# Fitting a nanobody to a bAvd-like protein

A surface rich in lysine and arginine poses a double problem: the charged tips need water or polar partners, while the long carbon stems favor nonpolar company. This site on a bacterial bAvd-like domain-containing protein mixed both residues with prolines, across helices and their adjoining loops.

Target sequence: MPLVHTLYAAYAAWHDILLKFPKAERYSLGETISRRLLETIELILGAASTADAAEKLKHLREASAKLDTLKLLVRLAKDCRCLPNQHYLDMESRLHEAGKMIGGWLKSIG

Starting nanobody: ELQLVESGGGLVQAGGSLTVSCAASGSGFSSADLGWSRQAPGKERELVAEITSEGYPSYADTVKGRFTISRDNAKNTLYLQMNSLKPEDTAMYYCAALVYDEEEEEYFKYWGQGTQVTVSG

A model of the two together, with the target as the first chain:
Amino acid sequence: MPLVHTLYAAYAAWHDILLKFPKAERYSLGETISRRLLETIELILGAASTADAAEKLKHLREASAKLDTLKLLVRLAKDCRCLPNQHYLDMESRLHEAGKMIGGWLKSIG
Amino acid sequence: ELQLVESGGGLVQAGGSLTVSCAASGSGFSSADLGWSRQAPGKERELVAEITSEGYPSYADTVKGRFTISRDNAKNTLYLQMNSLKPEDTAMYYCAALVYDEEEEEYFKYWGQGTQVTVSG
Repeated sequence: MPLVHTLYAAYAAWHDILLKFPKAERYSLGETISRRLLETIELILGAASTADAAEKLKHLREASAKLDTLKLLVRLAKDCRCLPNQHYLDMESRLHEAGKMIGGWLKSIG
Repeated sequence: ELQLVESGGGLVQAGGSLTVSCAASGSGFSSADLGWSRQAPGKERELVAEITSEGYPSYADTVKGRFTISRDNAKNTLYLQMNSLKPEDTAMYYCAALVYDEEEEEYFKYWGQGTQVTVSG
């Protein structure tokens, strides 16, 4: 499933960034981003494993909202200079791609 | 361990040009990702421009085409050339560095004290 692969790769990239994150923000902002990514993955897997359209939509809408929050948190990390710009651009690109896939899935259900 | 001191700020007419500089002392300048941020009174600090250790620049949309960031690793100096200045560019301009410490396995952030740029007209 391309969306799950995209989110899995985004988490793996973020994990590498987190290992080098300034200690002052690592266990606050850094860990929050990690947790939000895992929560988004869980919601997408839940959406994929249910046949009920209403429950599927609920999972996808919640995943979309968490992803939007996540984009803002990653930008905050860049603005606070917690990671190099190239790592920020890579994360932004991955989250944007995931957002497009969630939006397309939502549209296909109705 | 890295110390940053900005200079070159001042008063300039709208439409004019100004270059601000950031002199670094200590270690890590040539391997650092460097940048300029600015803060106007009563506003949030905003990222203006960045340049990687390899020399690749990036800019905020509000300054693209008007500002140029550059670095001289031989002189441990970072520059921001500002052209076509507007009153909205009035701010305290801060130099910043992000340095990876191999021993501590983390990034360290360093900031200068800032230089004031005032654009009148």

Every structure and outcome here came from computational prediction, with nothing measured. Each design was made from the best so far, the incumbent, and compared with it. Mutations were always in the binder and carried forward only when a design became the incumbent. Numbering runs sequentially along each chain, without an antibody scheme.

1. Asp33 to Ser in CDR1 was paired with Leu98 to Ile in CDR3. The aspartate had grazed target Pro84 and Asn85, while the leucine rested against target Leu83 and Pro84. The design ranked worse and had no reliable pose. Branching closer to the backbone may have spoiled the fit at 98, but neither mutation was tested alone.

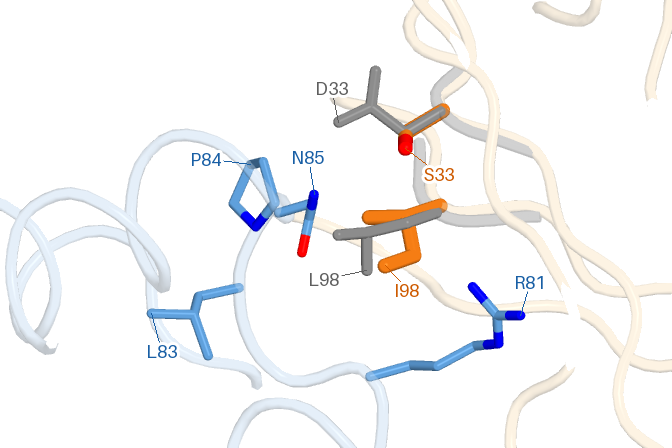
Asp33 to Ser and Leu98 to Ile overlaid on the earlier pose near target Leu83, Pro84 and Asn85, with old side chains gray, new ones orange and target residues blue. Here and below, any dashes link polar atoms that lie close in one sampled model; only those that persist from model to model count as bonds in the text.

2. Lys109 to Trp replaced a CDR3 residue that formed a salt bridge with target Glu25, hydrogen-bonded to the Cys80 backbone and lay against Arg81. Predicted affinity fell sharply, and the binder could not be placed with confidence. A bulky, neutral ring probably could not stand in for the flexible, charged lysine.

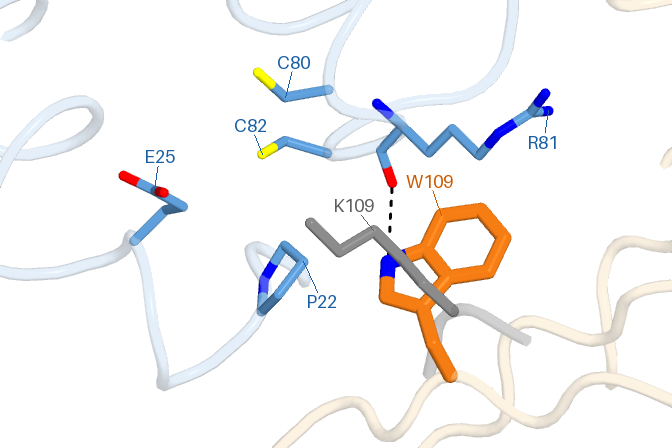
Lys109 to Trp beside target Glu25, Cys80 and Arg81.

3. Leu98 to Met changed only the side chain lying on target Leu83 and Pro84. This was predicted to be very damaging, and no dependable complex emerged. Both residues are hydrophobic, so leucine's particular shape seemed to matter.

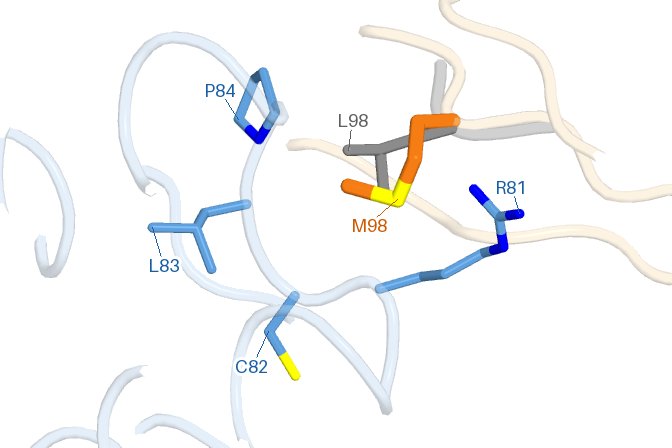
Leu98 to Met overlaid on the earlier pose, with target Leu83 and Pro84.

4. Gly35 to Gln added a side chain where CDR1 had only brushed target Arg81. The design ranked far lower, with no convincing pose. Glycine may have left room that the arginine needed.

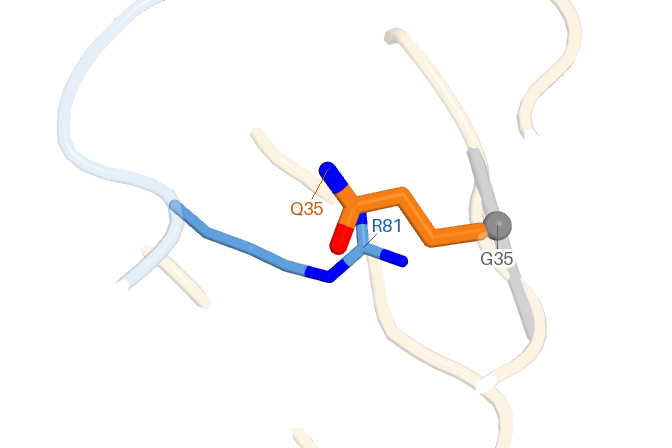
Gly35 to Gln near target Arg81, superimposed on the earlier pose.

5. Glu50 to Gln in CDR2 came with Glu106 to Asp in CDR3. Glu50 had lightly touched target Lys78, Arg81 and Asn85, while Glu106 held target Lys23 through packing, a salt bridge and a hydrogen bond to its backbone. The result was a much poorer predicted binder of uncertain placement. Either the lost charge at 50 or the shorter reach at 106 could have been responsible.

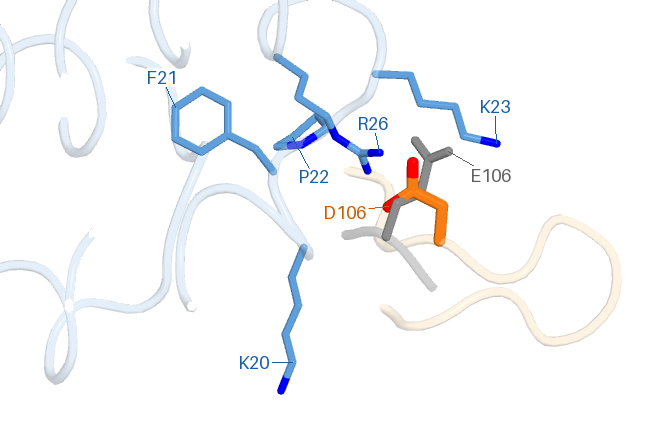
Glu106 to Asp overlaid on the earlier pose, with target Pro22 and Lys23.

6. Asp33 to Arg reversed the charge of a residue skimming target Pro84 and Asn85. The design ranked far worse and yielded no trustworthy pose. A long cation was plausibly a poor match for an already basic site.

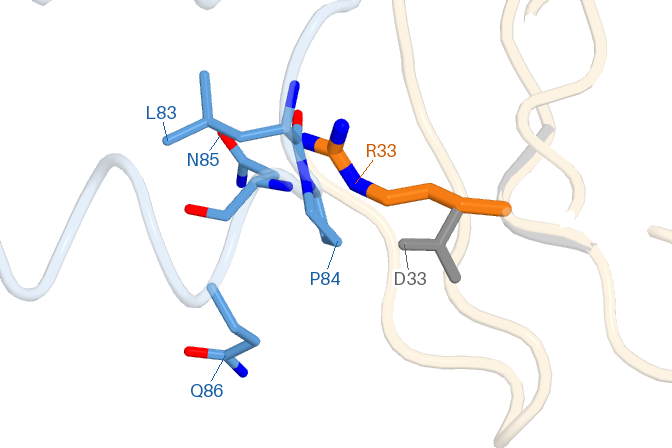
Asp33 to Arg near target Pro84 and Asn85, superimposed on the earlier pose.

7. Asp33 to Thr put a small, neutral residue at the same marginal contact with target Pro84 and Asn85. Predicted affinity rose greatly, and this became the incumbent. Thr33 only grazed target Arg81, but binder Leu47 now nestled against target Lys78 and Arg81, its backbone hydrogen-bonding to Asp79. Binder Glu106 lost its salt bridge to target Lys23. The benefit was probably indirect, through better seating of the framework.

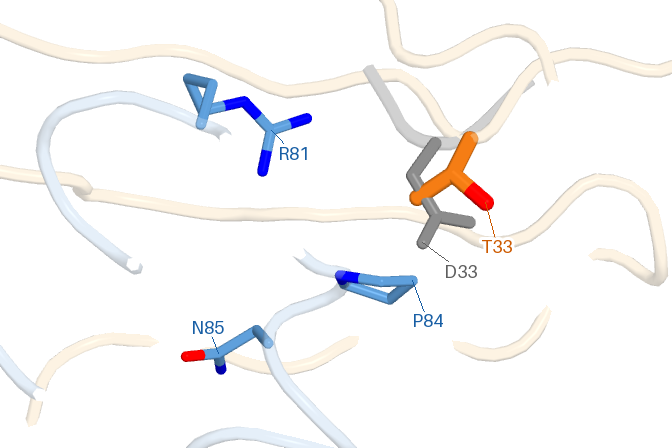
Asp33 to Thr with target Arg81, Pro84 and Asn85.

8. Tyr107 to Phe removed the hydroxyl from a CDR3 residue that lay against target Lys20, Pro22 and Pro84 and shared a backbone-to-backbone hydrogen bond with Lys20. The design ranked much lower. Phenylalanine kept all but the Pro22 contact, while binder Glu106 also left target Pro22 and binder Ala96 left target Arg81. In this sequence, the loop may have settled less snugly.

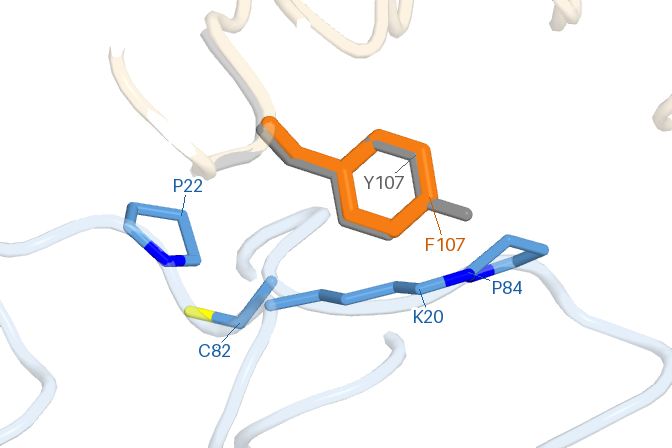
Tyr107 to Phe among target Lys20, Pro22 and Pro84.

9. Glu50 to Asp shortened a residue that by now formed a salt bridge with target Arg81, touched Pro84 and Asn85, and hydrogen-bonded to the Asn85 backbone. The mutation was predicted to be advantageous and joined the incumbent. Aspartate kept only the Asn85 interactions, but target Arg81 gained hydrogen bonds from binder Ser37 and the backbones of binder Trp36 and Ala49. The shorter acid probably let the arginine settle against the framework.

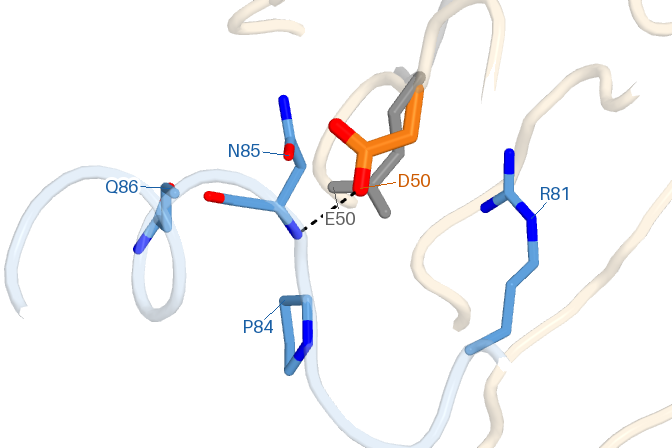
Glu50 to Asp beside target Arg81, Pro84 and Asn85.

10. Thr33 to Ile was combined with Tyr100 to Arg in CDR3. The threonine was just touching target Pro84, and the tyrosine leaned on target Lys20. Predicted affinity dropped steeply, leaving no reliable pose. Arginine beside lysine might have been repulsive, or isoleucine too large at 33, but the effects could not be separated.

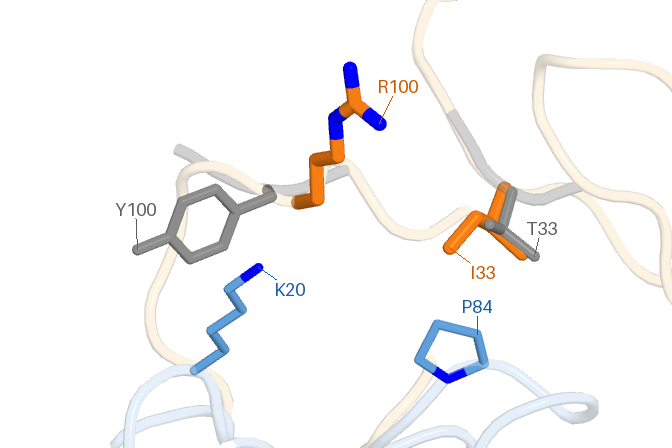
Thr33 to Ile and Tyr100 to Arg overlaid on the earlier pose, with target Lys20 and Pro84.

11. Asp50 to His replaced the acid that contacted target Asn85 and hydrogen-bonded to its backbone. This ranked far worse. The binder adopted a different pose, with His50 only brushing target Asp90. A larger ring without negative charge apparently could not support the previous arrangement.

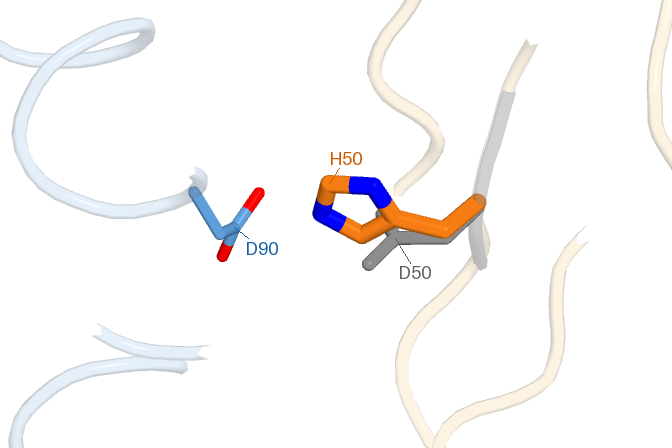
Asp50 to His near target Asp90, with the old binder laid onto the new pose.

12. Thr52 to Asp added a charge where CDR2 made glancing contact with target Gln86. The design ranked lower. That faint contact persisted, but binder Leu47 lost its hydrogen bond to target Asp79 and its packing on Asn85, and binder Asp50 lost its hydrogen bond to the Asn85 backbone. A second acid near Asp50 may have unsettled the region.

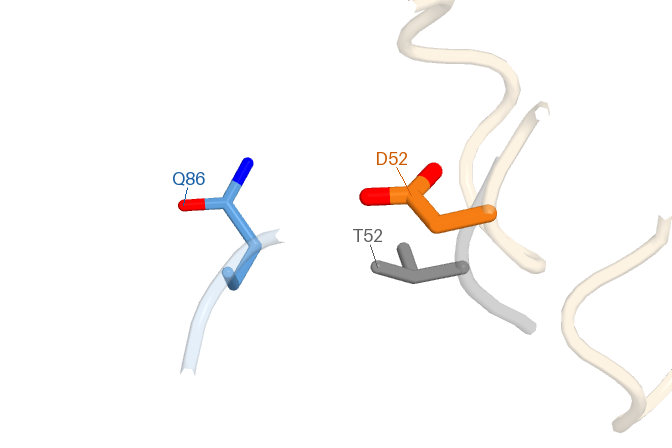
Thr52 to Asp next to target Gln86.

13. Ala96 to Val and Lys109 to Arg enlarged two CDR3 residues resting on target Arg81. The lysine also touched target Pro22, paired with Glu25 and hydrogen-bonded to the Cys80 backbone. The design ranked better and became the incumbent. Both positions kept the same partners, so the contacts did not explain the gain. Valine might have filled space better, or arginine offered better bonding geometry, but neither could be credited alone.

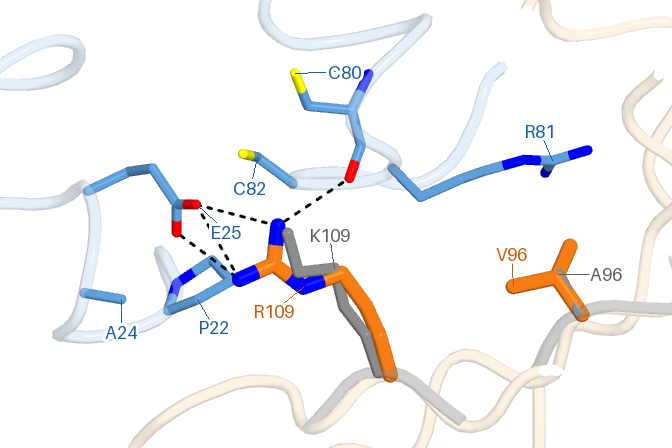
Ala96 to Val and Lys109 to Arg with target Pro22, Glu25, Cys80 and Arg81.

14. Gly35 to Trp placed the largest side chain where glycine had scarcely met target Arg81. It gave a much poorer predicted binder. Tryptophan did pack against Arg81, binder Thr33 reached target Pro84, and binder Asp50 gained a hydrogen bond to target Asn85. However, binder Trp36 lost its bond to Arg81, and binder Leu47 lost its hold on target Lys78 and Asp79. As with glutamine, added bulk probably crowded the arginine's seat.

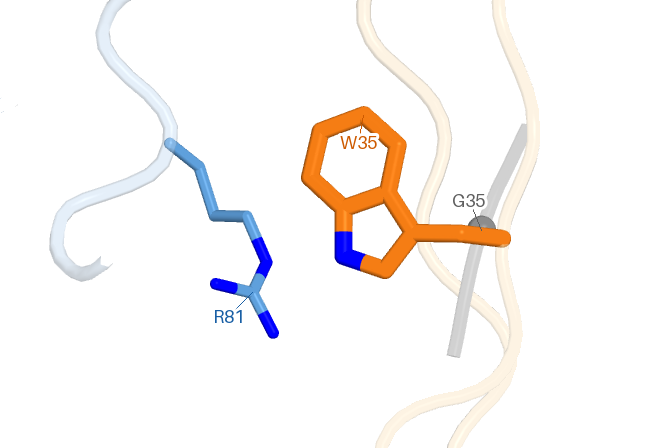
Gly35 to Trp beside target Arg81.

15. Asp50 to Lys accompanied Arg109 to Leu. In the incumbent, Asp50 had a salt bridge to target Arg81 alongside its Asn85 contacts, while Arg109 engaged target Pro22, Glu25, Cys80 and Arg81. The pair was predicted to be severely damaging, and no credible pose was found. Removing both charge pairings was a likely cause, though each mutation's share was unknown.

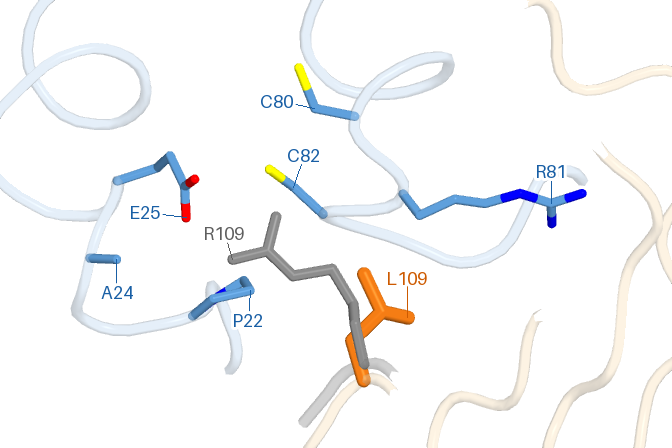
Arg109 to Leu overlaid on the earlier pose, with target Glu25, Cys80 and Arg81.

16. Val96 to Ile added one carbon to a side chain pressed against target Arg81. Predicted affinity fell. Isoleucine kept that contact and binder Leu98 joined it, but Arg81 lost its hydrogen bonds to the backbones of binder Trp36 and Ala49. The extra bulk may have nudged the arginine away from its polar partners.

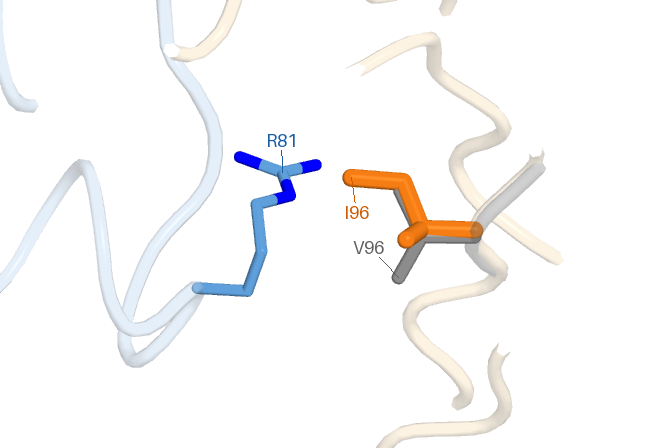
Val96 to Ile next to target Arg81.

17. Asp101 to Ser altered a CDR3 residue with no persistent target contact. It was predicted to be tolerated, ranking about level, and the incumbent stayed. Serine found no steady partner either, suggesting that this charge mattered little to the interface.

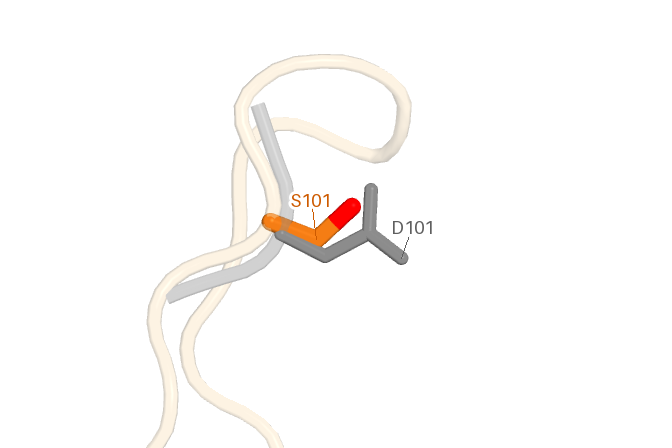
Asp101 to Ser, with no target residue close enough to draw.

18. Tyr107 to Phe was tried on the newer incumbent, where tyrosine still touched target Lys20, Pro22 and Pro84 and bonded to the Lys20 backbone. The ranking was essentially unchanged, and tyrosine was retained. Unlike in design 8, phenylalanine preserved all these interactions. The intervening mutations at 50, 96 and 109 may have made the fit less dependent on the hydroxyl.

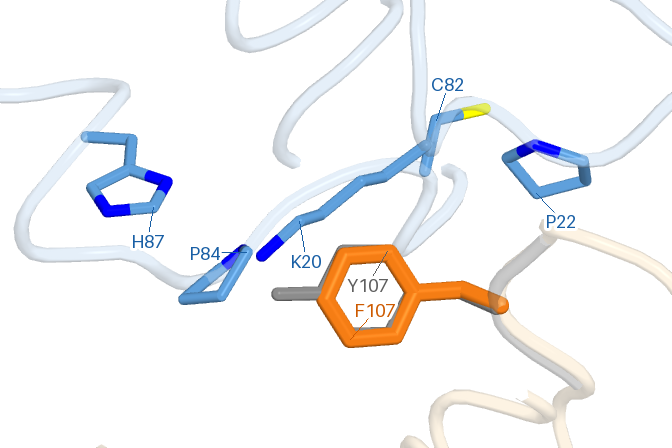
Tyr107 to Phe with target Lys20, Pro22, Pro84 and His87.

19. Asp50 to Ala removed the carboxylate that paired with target Arg81 and hydrogen-bonded to the Asn85 backbone. The design ranked far lower and lacked a dependable pose. Small size alone seemed insufficient here, pointing to a role for the acid itself.

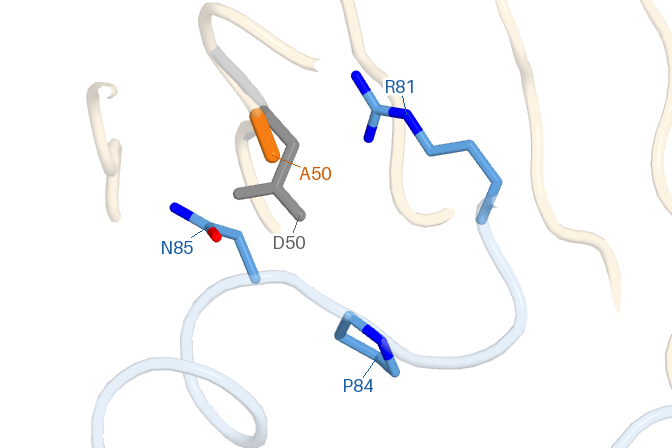
Asp50 to Ala near target Arg81 and Asn85, superimposed on the earlier pose.

The best overall was design 13, carrying Asp33 to Thr, Glu50 to Asp, Ala96 to Val and Lys109 to Arg. It ranked far higher than the start, with a confidently predicted interface.

Final nanobody: ELQLVESGGGLVQAGGSLTVSCAASGSGFSSATLGWSRQAPGKERELVADITSEGYPSYADTVKGRFTISRDNAKNTLYLQMNSLKPEDTAMYYCVALVYDEEEEEYFRYWGQGTQVTVSG

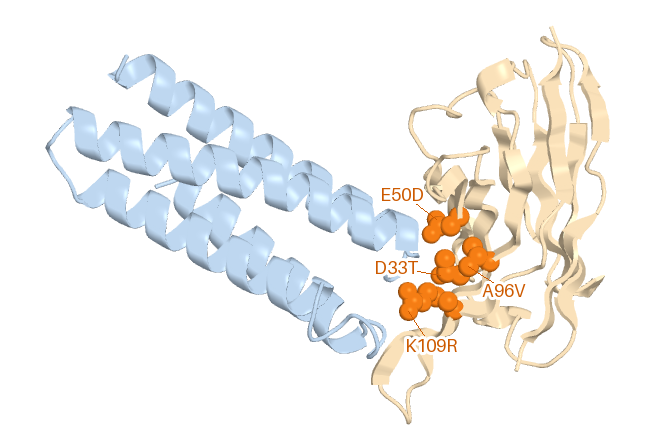
The whole final complex, with the target pale blue, the binder pale orange and side chains that differ from the start as orange spheres.

Above all, the predictions favored a fitted pocket for target Arg81. On the binder, Leu47, Val96, Arg109 and Trp111 supplied packing, while Ser37 and the backbones of Trp36 and Ala49 supplied hydrogen bonds. A short acid at 50 served both target Arg81 and Asn85. Nearby, the preferred binder residues were glycine at 35 and small, neutral threonine at 33.

Along CDR3, they favored leucine at 98 against target Leu83 and Pro84, and a long cation at 109 for target Glu25 and the Cys80 backbone. An aromatic ring at 107 covered target Lys20, Pro22 and Pro84, with tyrosine the safer choice across backgrounds. Binder Tyr100 met target Lys20, and binder Glu104 and Glu106 met target Lys23, although no design isolated their contributions.

The predictions argued against bulk at 35, arginine at 33, replacing the acid at 50, adding one at 52, exceeding valine's size at 96, methionine at 98 and giving up the cation at 109. Extra packing on target Arg81 was a poor trade whenever it came at the cost of that residue's hydrogen bonds to the framework.